Interviewer: The target is a lipocalin-like domain-containing protein from Prevotellaceae.

Target sequence: MNKQQYKKYKIMKRMYKLLPMAIMVGLLATFTSCDSDPWYGDYDYYDYYGSWYDSYDWYNRPFNYGTDALNEEAQMLRGIWGGTLVAQYTENGQRVTQNLDVEFIFDQYNSKSLNGRGREYDYYSEGTDVLSFSWYIDPRTGDIYLEYDPNQYGKKRVMRLDAHSVSNGFYLDSSKFNGVMIGQNTDEVDEFNLERKTLAKAMTRGTKINSVPINSHAK

Starting minibinder: NLFRVLEIDNLIIRAIFFLGEYVKKKYPDLPQETINELENDFFAYLAENLGDMYDDLLSEVDDMSDEEFEERLEKLRKEIKELFKEFEKKFLSQ

Designer: All structures and outcomes here are model predictions, untested by experiment.

Interviewer: What do the binder swaps L6->I, R14->H and A47->V do?

Designer: The modelled interface improves greatly, making this mutant the parent sequence. In helix 1, I6 still lies against target R196, while H14 replaces a salt bridge to target D107 with a hydrogen bond and packing. In helix 2, the bulkier V47 reaches target M203. The binder also shifts, bringing its E21 into a salt bridge with target R117, so no single swap can take the credit.

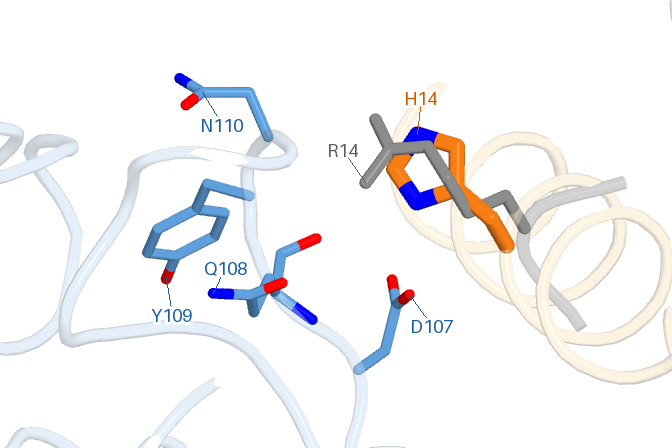
R14->H beside target D107, Q108 and Y109, with the old side chain gray, the new one orange and the target blue. In every panel, a dashed line is a polar contact in that particular model; the description keeps to bonds found in a majority of the models.

Interviewer: And N40->R, in helix 2?

Designer: It is predicted to be advantageous and is kept. Asparagine only grazes target I209, whereas arginine rests against it and hydrogen-bonds to the backbone of target T207. Its longer reach probably suits this loop.

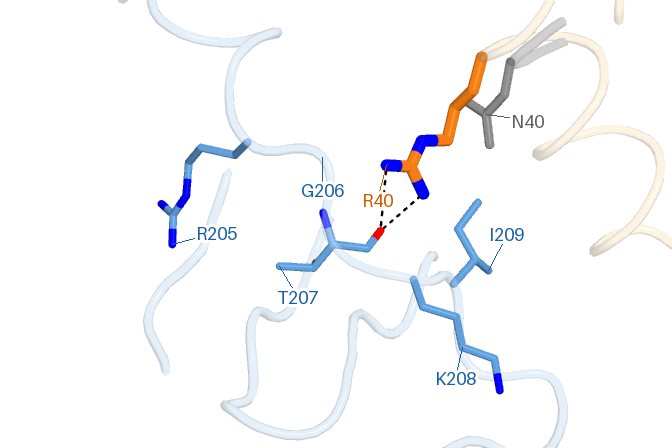
N40->R beside target T207 and I209.

Interviewer: What about F3->H, D9->E and R40->V?

Designer: They are predicted to be very damaging. In helix 1, H3 loses phenylalanine's contact with target S174, although E9 keeps aspartate's hold on target L199. V40 still touches target I209 but cannot hydrogen-bond to T207, which may contribute.

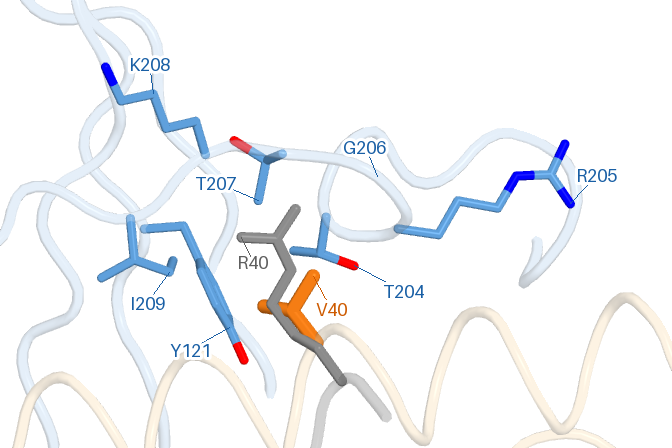
R40->V beside target R205, T207 and I209.

Interviewer: How does a mutant with L2->P, D9->E, F17->W and E37->N fare?

Designer: The modelled interface deteriorates sharply, leaving no reliable placement for the binder. The parent's F17, in helix 1, sits against target I105, D107, R117, G118 and R119, where tryptophan may be too bulky. Proline could also disturb the start of that helix, so the cause is uncertain.

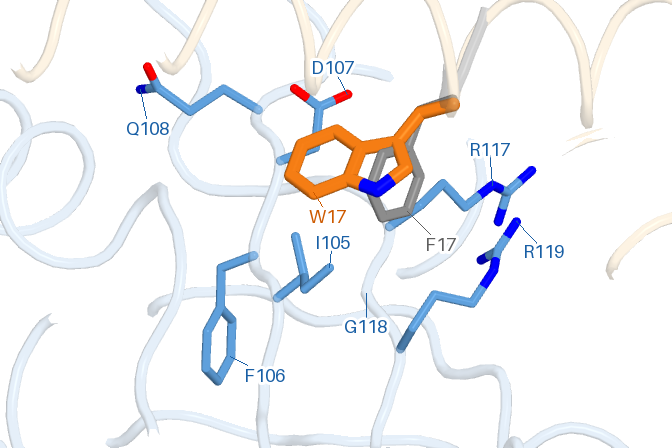
F17->W laid onto the parent's pose, near target I105, D107 and R117.

Interviewer: Suppose we make I6->D, F17->E and R40->Q.

Designer: That is predicted to impair binding severely, and the binder's position becomes uncertain. Acids replace the nonpolar side chains lying against target R196 and the I105 patch, and the arginine reaching target T207 goes too. Nearby target arginines apparently do not make up for the lost packing.

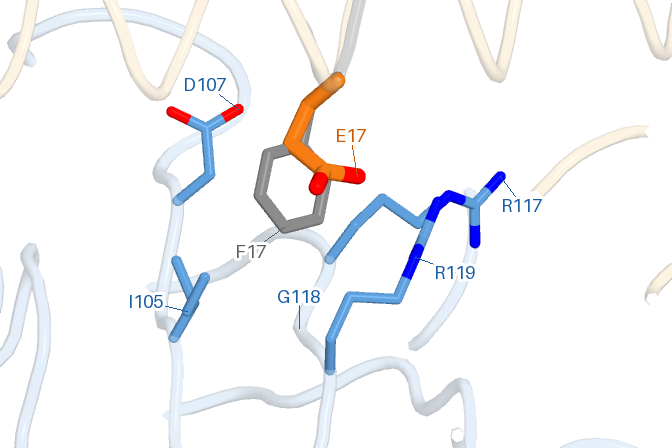
F17->E laid onto the parent's pose, near target I105, R117 and R119.

Interviewer: What happens with I13->R and F43->V?

Designer: The pair is predicted to be highly damaging, with no dependable pose. In the parent, I13 of helix 1 touches target I80, and F43 of helix 2 covers target L199 and M203. Adding charge to one hydrophobic contact while shrinking the other plausibly undermines both.

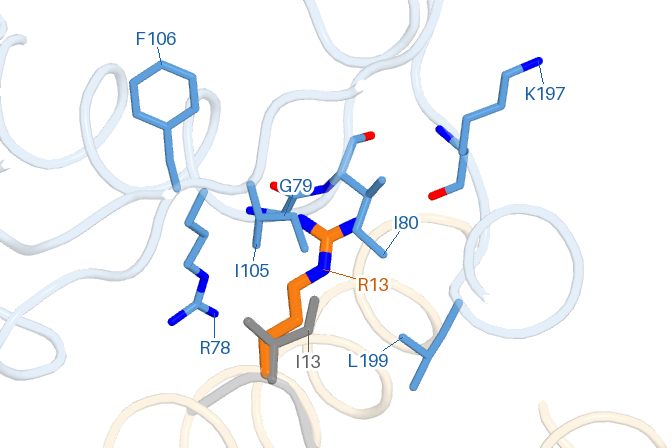
I13->R laid onto the parent's pose, near target I80 and I105.

Interviewer: And L2->M, E21->K and Q32->R?

Designer: The modelled interface deteriorates, and the binder sits differently. Position 2 stays marginal, while reversing the charge at 21 removes the salt bridge to target R117. In helix 2, R32 pairs with target D149 but also approaches R117, so repulsion may offset that gain.

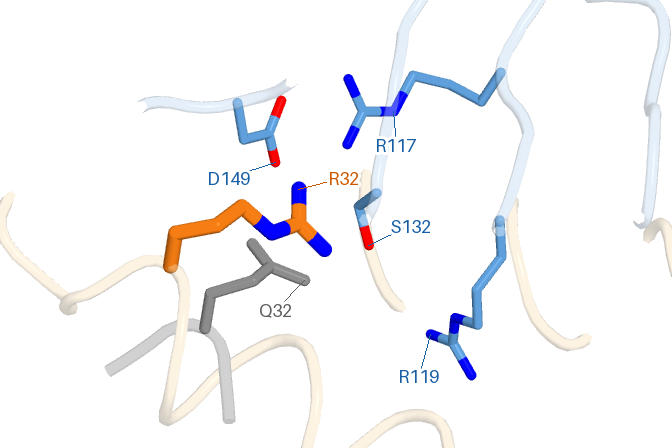
Q32->R beside target R117 and D149.

Interviewer: What comes of N10->H with E33->D?

Designer: These are predicted to impair binding. In helix 1, H10 touches target R78 as asparagine does. In helix 2, the shorter D33 all but loses glutamate's contact with target S211. The binder adopts another pose, and either swap could be responsible.

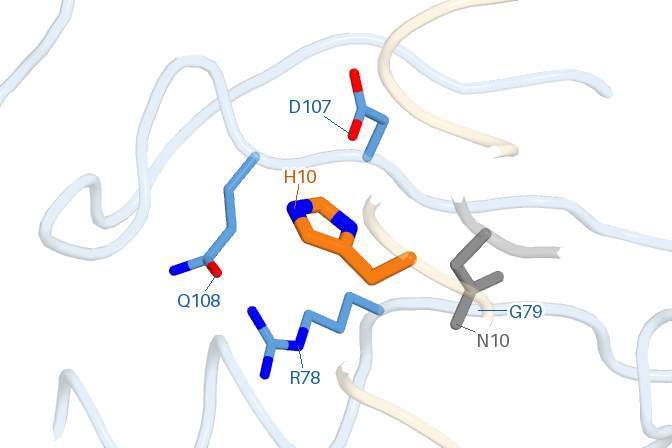
N10->H beside target R78.

Interviewer: How about I6->T, E7->D, F17->E and E21->D, all in helix 1?

Designer: Together they are predicted to be severely damaging, and no credible pose emerges. The ring at 17 disappears, position 6 offers target R196 less nonpolar surface, and the acid pairing with target R117 is shortened. These may all matter more than E7, which only brushes target R78.

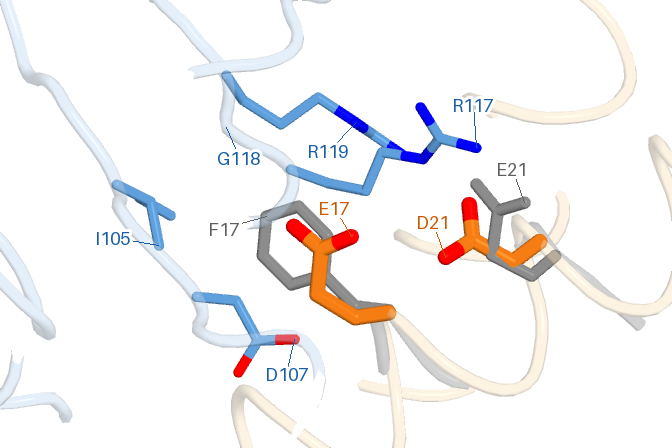
F17->E and E21->D laid onto the parent's pose, near target I105, R117 and R119.

Interviewer: What does H14->N do alone?

Designer: The modelled interface deteriorates drastically, and the binder has no convincing placement. Histidine both hydrogen-bonds to target D107 and lies against it. Asparagine can donate hydrogen bonds too, so its shorter reach or missing ring is the likely problem.

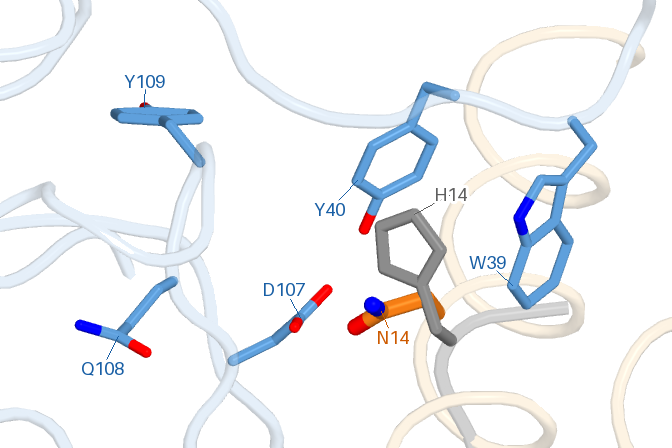
H14->N near target D107, Q108 and Y109.

Interviewer: And Q32->L with N36->V, in helix 2?

Designer: They are predicted to improve binding, and this mutant becomes the parent sequence. Where glutamine skims target S132 and D149, L32 settles against target V130 and L131. V36 keeps asparagine's contact with target V130 and adds I209. Nonpolar side chains seem a better match for this hydrophobic surface, though their separate contributions are unknown.

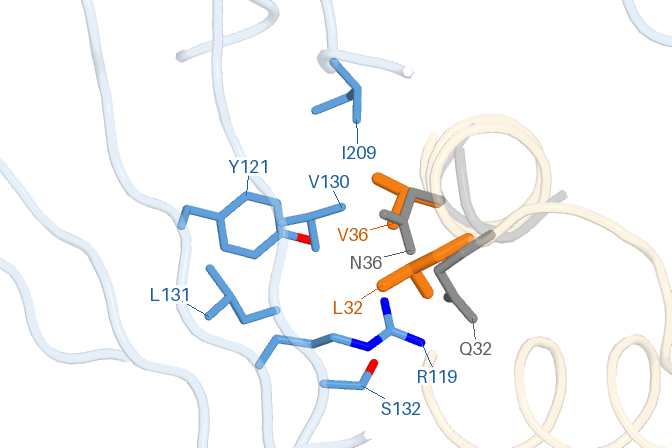
Q32->L and N36->V near target V130, L131 and I209, with the old binder laid onto the new pose.

Interviewer: What about Y27->H?

Designer: It is predicted to be tolerated, with essentially no change, and the parent sequence stays. Neither side chain at this binder loop position makes lasting contact with the target.

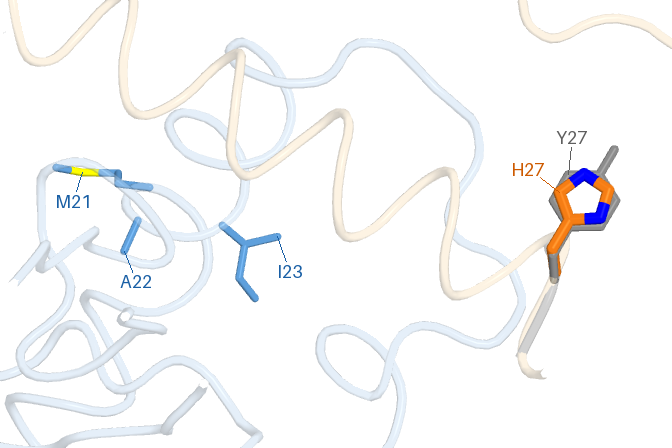
Y27->H with target M21, A22 and I23.

Interviewer: And Y27->H combined with N10->A, D52->E and K81->E?

Designer: This combination is predicted to be advantageous, and all four are carried forward. A10 retains the contact with target R78, while 27 in the loop, 52 in helix 2 and 81 in helix 3 have no steady target partner. The contacts don't explain the gain. Since Y27->H alone is neutral, the others probably matter, perhaps through alanine's preference for helices.

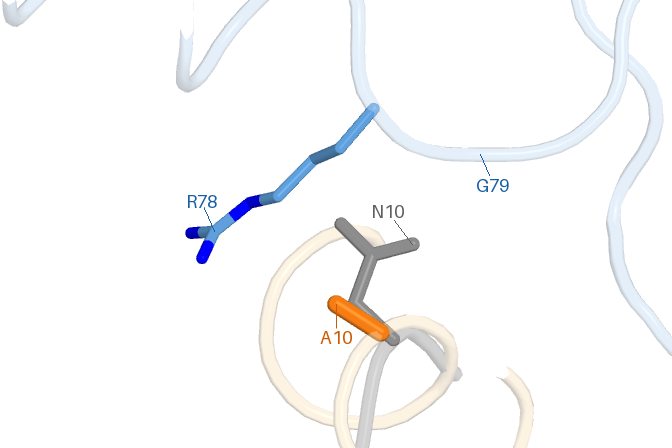
N10->A beside target R78 and G79.

Interviewer: What follows from D9->F, E33->Q and D62->T?

Designer: The modelled interface deteriorates substantially. F9 touches target T198 but gives up aspartate's packing and backbone hydrogen bond with target L199, a plausible cost. Q33 keeps target I209 and loses S211, while position 62, in a binder loop, stays out of contact.

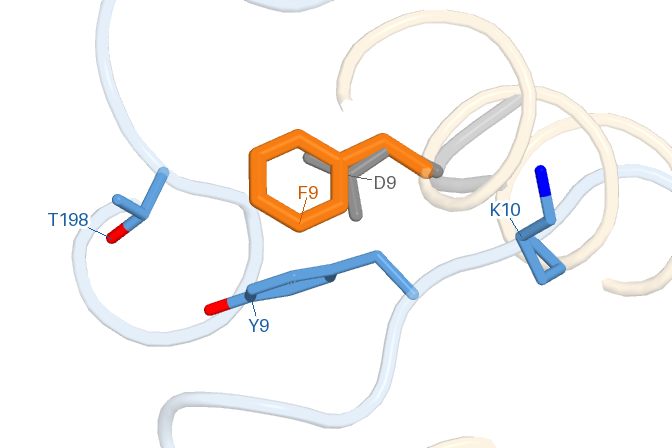
D9->F near target T198, with the old binder laid onto the new pose.

Interviewer: How do L2->F, F3->A, I12->V and R40->Y fare?

Designer: They are predicted to be damaging. In helix 1, F2 adds a contact with target R196, position 3 has no steady partner either way, and V12 still meets target L199. Y40 lies against target M203 and R205, abandoning arginine's hold on T207 and I209, which may outweigh the new packing.

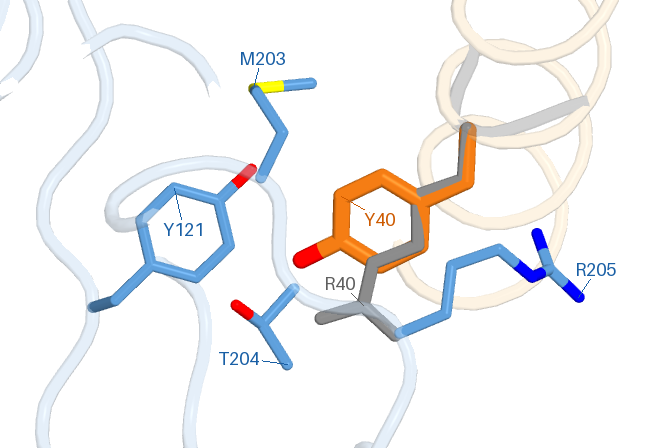
R40->Y near target M203 and R205, with the old binder laid onto the new pose.

Interviewer: And I6->T with F17->H?

Designer: That mutant is predicted to impair binding heavily. T6 scarcely reaches target R196, and H17 keeps only target I105 from phenylalanine's broad patch. Smaller, more polar side chains seem to cover these surfaces poorly.

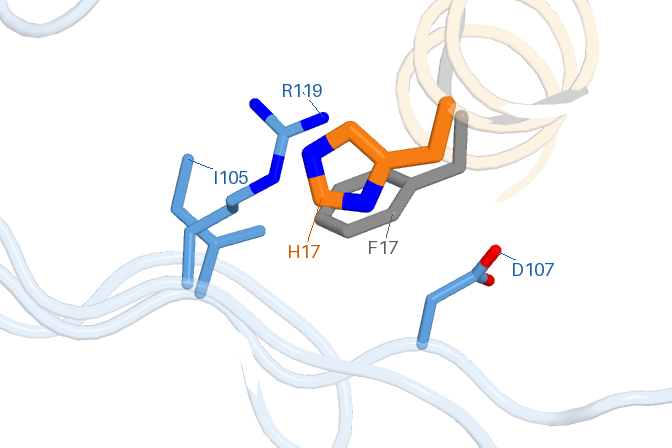
F17->H near target I105, D107 and R119, with the old binder laid onto the new pose.

Interviewer: Which design is best overall?

Designer: The parent sequence that gains N10->A, Y27->H, D52->E and K81->E, on top of L6->I, R14->H, A47->V, N40->R, Q32->L and N36->V. Its modelled interface is confidently placed and far better than the starting one.

Its sequence is: NLFRVIEIDALIIHAIFFLGEYVKKKHPDLPLETIVELERDFFAYLVENLGEMYDDLLSEVDDMSDEEFEERLEKLRKEIEELFKEFEKKFLSQ

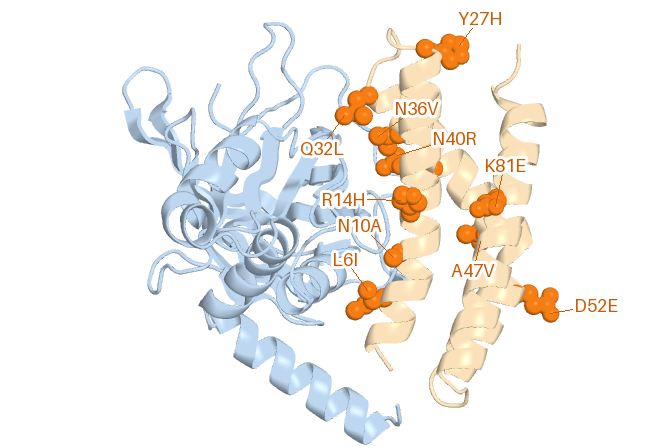
The whole final complex, with the target pale blue, the binder pale orange and side chains that differ from the start as orange spheres.

Interviewer: What does this target want from a binder?

Designer: Along helix 1, the predictions favor phenylalanine at 17 over the target's I105 patch, histidine at 14 against target D107, and isoleucines at 6 and 13 against target R196 and I80. They also favor aspartate at 9 by target L199 and glutamate at 21 opposite target R117. Along helix 2, they favor nonpolar L32 and V36 around target V130, F43 against target L199, and arginine at 40 reaching the backbone of target T207.

They disfavor asparagine at 14, charged or polar replacements at the hydrophobic contacts, positive swaps near target R117, and giving up the backbone hydrogen bonds from 9 and 40. The preferences at 14 and 40 have support from single swaps, while the rest are inferred from combined swaps and modelled contacts.